# A minibinder against a Priestia STAS domain-containing protein

## The starting design

The target was a STAS domain-containing protein from Priestia, possibly a single domain of it.

Target sequence: MQYIQQEELHAIREIVLQRKEELAENKREDLAESHNIYTELTTFRIELLTTYADSLLMEKEAANEVIQHWGNNMANLLVNRGLPLNLALEEISYYRDVIGEIIKEEAKNNDFSLDAFYRVISHFNTIVDNAIQFVNKSYVKDYTEKINYAQYAIDELSVPVVRMTEEIGILPLVGDLDTKRAQYLMESALEKGSQYKLKYMNIELCYFSYLSIY

Starting binder: SSKKEKLLKRYDKLDKKRDELVKQQNRLILEIQILEKASDDDDDDDDDFDFDDDDSKKRLKKLAKQLFENIIKLFKVQKELFEVDEEYEEANQ

All structures and outcomes here were computed, and none was measured at the bench.

The binder lay against the target with two helices. At one end, its Leu8, Tyr11 and Tyr88 gathered around target Leu31. In the middle, its Arg18 and Gln78 hydrogen-bonded to the backbone of target Arg81 and Gly82, respectively. At the other end, both helices met the target stretch from Lys146 to Ile154. Mutations below are all in the binder, each mutant being built on the best design so far, the working design.

## The target's loops and neighbouring helices

D15Y replaced an aspartate that hydrogen-bonded to the backbone of target Asn36. The predicted affinity trailed far behind that of the working design. No reliable pose emerged; perhaps the bulky ring could not reproduce that short polar link.

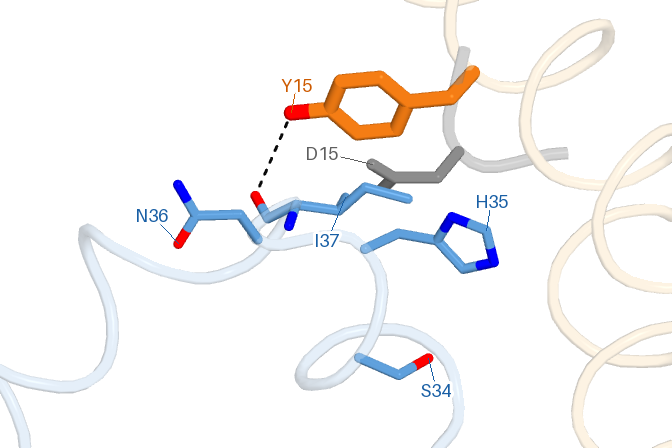
D15Y, with the old side chain gray, the new one orange, and target Ser34 to Ile37 blue. In every panel, a dashed line is a polar contact in that particular model; the discussion ignores those that don't recur across predictions.

V22L/L81V/F82V/E89Q changed residues that touched target Arg81, Pro84, Asn86 and Leu87 and formed a salt bridge with target Arg28. Following these mutations, the modelled complex was much less stable. Its geometry was uncertain, and no single mutation could be blamed.

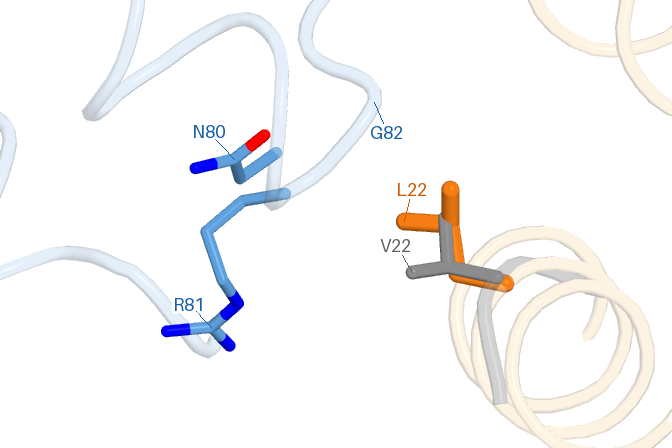
V22L overlaid on the earlier pose, beside target Asn80, Arg81 and Gly82.

E36L/A64V/F75M/F82M altered Glu36 and Ala64 near target Tyr152, Phe82 against target Asn86 and Leu87, and Phe75, which lacked a consistent partner. The mutant's predicted affinity fell sharply. It could not be placed reliably, leaving the cause open.

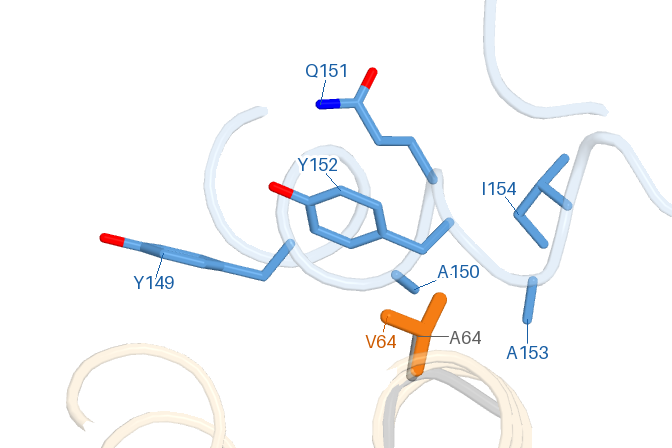
A64V overlaid on the earlier pose, with target Tyr149 to Ile154.

L67I/F75Y reshaped a leucine resting on target Tyr149 and Ala150 and added a hydroxyl to binder Phe75. The computed affinity was far below the working design's. With no dependable pose, either the altered branching or the added polarity could have been responsible.

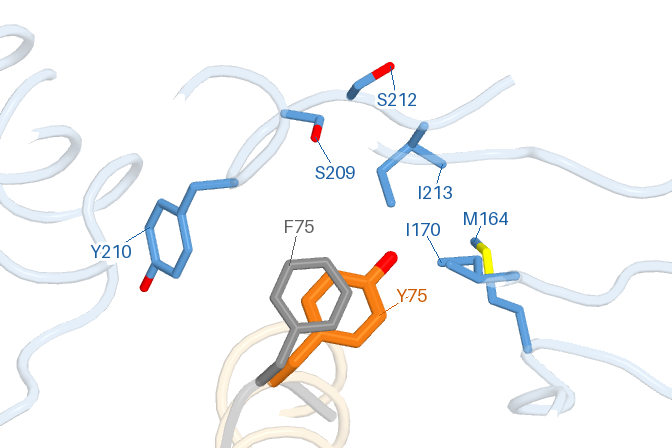
F75Y overlaid on the earlier pose, near target Met164, Ile170 and Tyr210.

Y11H/Q78R replaced a tyrosine lying against target Leu31 and His35 and a glutamine hydrogen-bonded to target Gly82 and Tyr143. The resulting complex was predicted to be far less stable. Its contacts were unresolved, though arginine may have fitted poorly beside the loop.

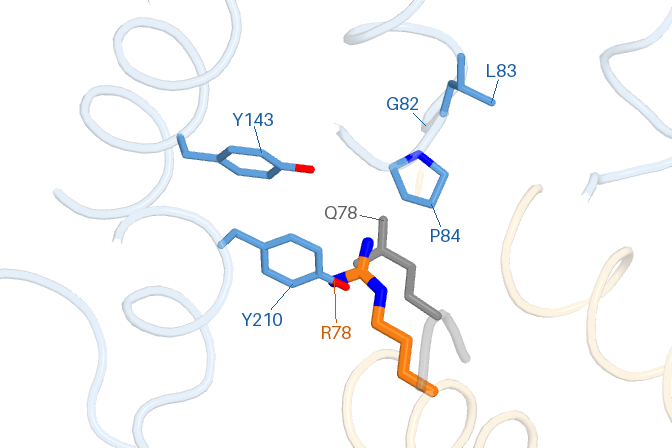
Q78R with target Gly82, Leu83, Pro84 and Tyr143.

F82N put a small polar amide in place of the ring touching target Asn86 and Leu87. This mutant's expected affinity dropped steeply. No clear pose remained, but the lone change suggested that target Leu87 needed hydrophobic cover.

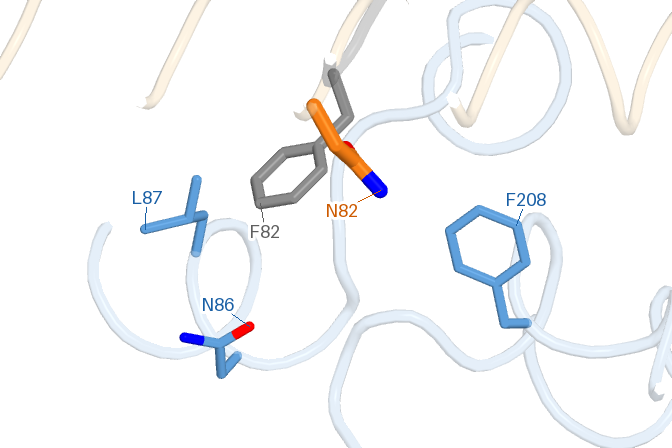
F82N with target Asn86, Leu87 and Phe208.

## Around target Ala150 and the outer contacts

D19L/L60A/A64N/F68S changed an aspartate with no regular partner, along with residues that together covered target Ala150, Tyr152, Ala153, Ile154, Pro160 and Pro172. Predicted affinity fell far short of the working design's. The binder had no settled position, plausibly because a largely nonpolar patch now faced polar side chains.

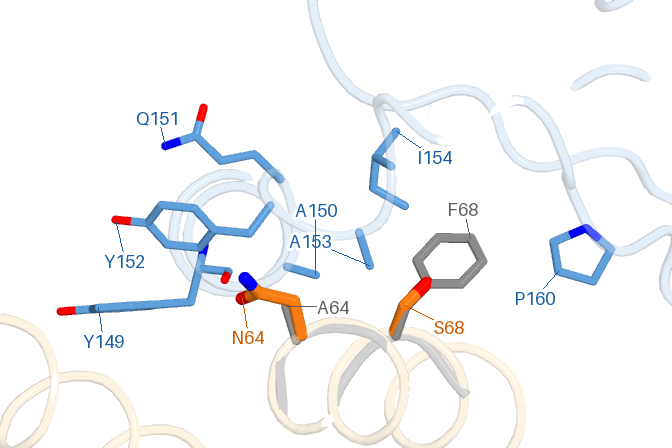
F68S and A64N overlaid on the earlier pose, with target Ala150, Tyr152, Ile154 and Pro160.

Q25S shortened a glutamine that leaned on target Lys146. After this mutation, the computed complex was much less stable. There was no trustworthy pose; serine may have lacked the reach, or supported the binder helix less well.

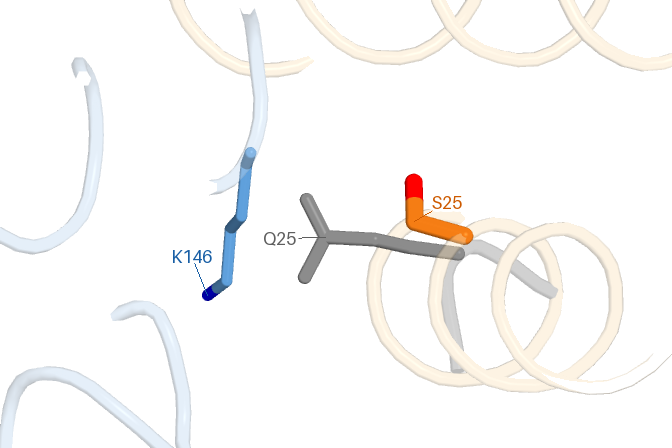
Q25S overlaid on the earlier pose, beside target Lys146.

L8M/K65Q/K79P/E89P replaced a leucine on target Leu31, lysines grazing target Ala153 and Met164, and the glutamate paired with target Arg28. The mutant's modelled affinity decreased greatly. Its placement was unclear, and two prolines in the second helix were the likeliest cause, since proline interrupts helical hydrogen bonding.

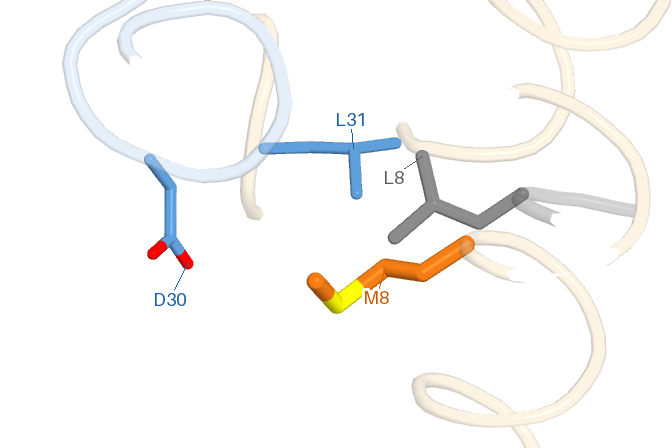
L8M beside target Asp30 and Leu31.

A64G removed a methyl group seated against target Ala150, Tyr152 and Ala153. The predicted affinity exceeded that of the working design, and the mutation was kept. Gly64 only brushed target Ala150 and Ala153, while binder Tyr11 gained a hydrogen bond and packing with target Tyr38, and binder Asp85 settled against target Arg28. Less bulk may have let the whole binder seat better.

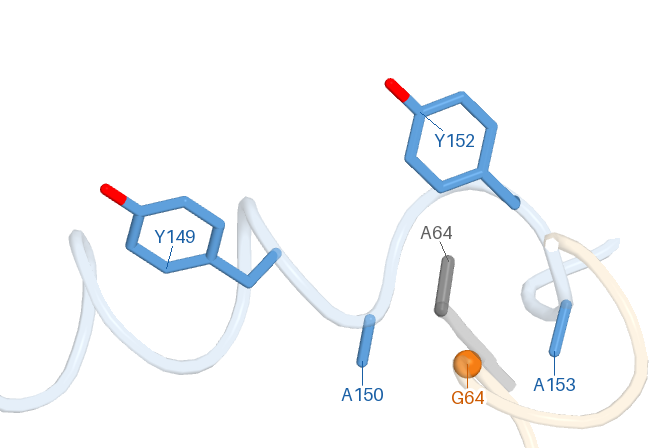
A64G with target Tyr149, Ala150, Tyr152 and Ala153.

I32A trimmed an isoleucine resting on target Tyr149. Following it, the modelled complex was far less stable. No convincing pose was found, suggesting that hydrophobic bulk against this ring helped anchor the first helix.

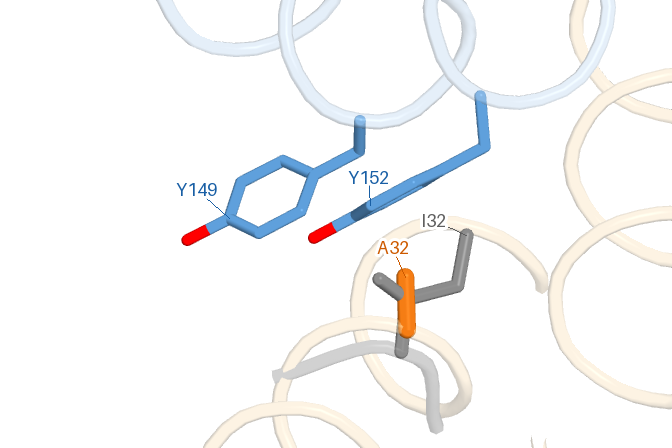
I32A with target Tyr149 and Tyr152.

I71Y/Q78L/D85E/E89K changed an isoleucine on target Tyr143, Lys146 and Ile147, the glutamine bonded to target Gly82, and acids paired with target Arg28. Predicted affinity was roughly maintained, and the mutant was not adopted. Tyr71 kept the same partners, while Leu78 lost the hydrogen bond but still touched target Leu83 and Pro84. Glu85 hydrogen-bonded to target Asn86, Lys89 formed a salt bridge with target Glu90, and binder Gln25 left target Lys146. Gains and losses may have cancelled.

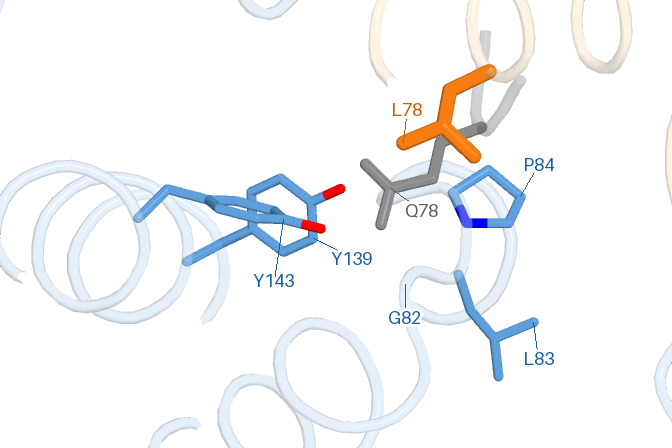
Q78L with target Gly82, Leu83, Pro84 and Tyr143.

L60R/F68L replaced a leucine on target Tyr152 and a phenylalanine against target Ile147, Ala150, Ile154 and Pro160. The pair's computed affinity surpassed the working design's, and both were carried forward. Arg60 lay against target Ala153, and Leu68 touched its patch only lightly. Binder Ile32 also reached target Ala153, and binder Lys61 and Lys65 met target Ile154, although some contact with target Tyr149 was lost. The helices may have shifted favorably, but neither mutation could be credited alone.

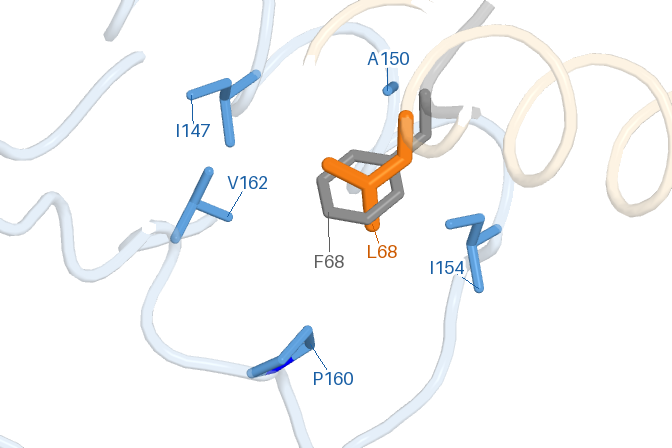
F68L with target Ile147, Ala150, Ile154, Pro160 and Val162.

## From target Tyr149 across the central face

E36F put an aromatic ring in place of a glutamate that by then only skimmed target Tyr149. Afterwards, the predicted complex was much less stable. Phe36 reached target Tyr152 and Ala153, while distant binder Phe82 lost touch with target Glu90. These contacts did not explain so large a loss.

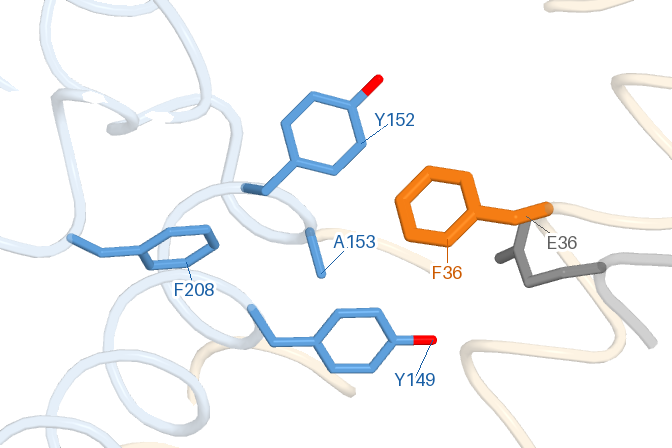
E36F with target Tyr149, Tyr152 and Ala153.

R18K/Q33D/F82Y/E89R changed residues engaging, respectively, target Arg81 to Leu83; Tyr149; Asn86, Leu87 and Glu90; and Arg28. The mutant's predicted affinity increased, and it became the working design. Lys18 retained the bond to the target Arg81 backbone, Asp33 still bonded through its own backbone to target Tyr149, and Tyr82 covered target Asn86 and Leu87. Arg89 lay against target Glu90, and binder Asp19 gained a hydrogen bond to target Asn36. A positive charge near target Glu90 may have helped, though it was not tested alone.

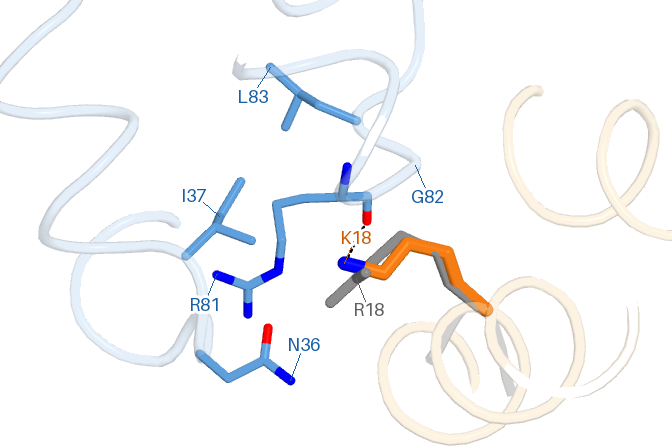
R18K with target Asn36, Arg81, Gly82 and Leu83.

F75P replaced a ring that now rested among target Tyr143, Ile147, Val162, Arg163 and Met164. The expected affinity lagged far behind the working design's. Pro75 retained only target Tyr143 and Arg163, and binder Leu68 and Leu74 also lost packing. Both the missing ring and a distorted helix probably contributed.

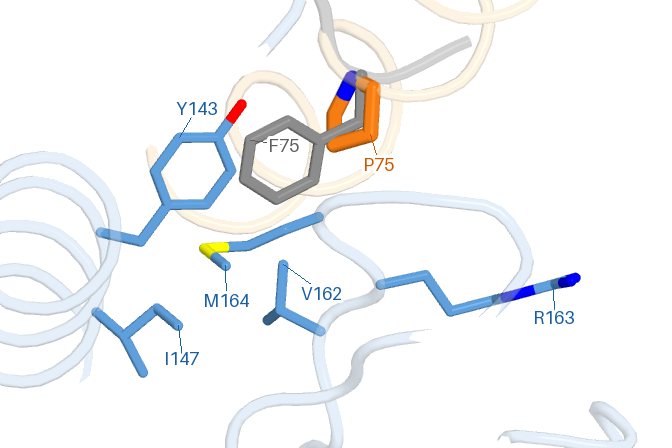
F75P with target Tyr143, Ile147 and Val162 to Met164.

## The whole interface

The best design carried R18K/Q33D/L60R/A64G/F68L/F82Y/E89R. Its interface was modelled with confidence, and its predicted binding was far better than that of the start.

Final binder: SSKKEKLLKRYDKLDKKKDELVKQQNRLILEIDILEKASDDDDDDDDDFDFDDDDSKKRRKKLGKQLLENIIKLFKVQKELYEVDEEYREANQ

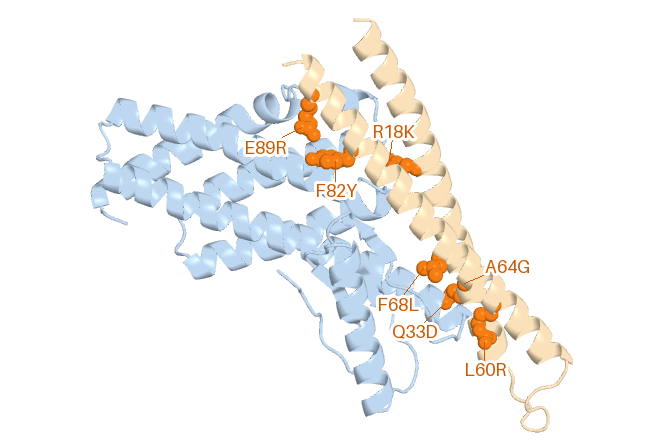
The final complex, with the target pale blue, the binder pale orange, and side chains that differ from the start as orange spheres.

The predictions favored a hydrophobic core: binder Ile32 on target Tyr149, binder Leu67, Leu68 and Ile71 along the same target helix, and binder Phe75 spanning that helix and the Val162 to Met164 strand. They preferred glycine at binder position 64, glutamine over serine at 25, and an aromatic ring at 82 over target Leu87.

Around this core, the favored design used binder Lys18 and Gln78 to hydrogen-bond to the target backbone, and binder Leu8, Tyr11 and Tyr88 to cover target Leu31. Its basic Lys61, Lys79 and Arg89 faced target Glu156, Glu166 and Glu90, respectively.

Single mutations argued against shrinking binder positions 25, 32 or 82, adding aromatic bulk at 15 or 36, and placing proline at 75. Combined mutations suggested, less firmly, avoiding larger residues at 64 and prolines elsewhere in the second helix.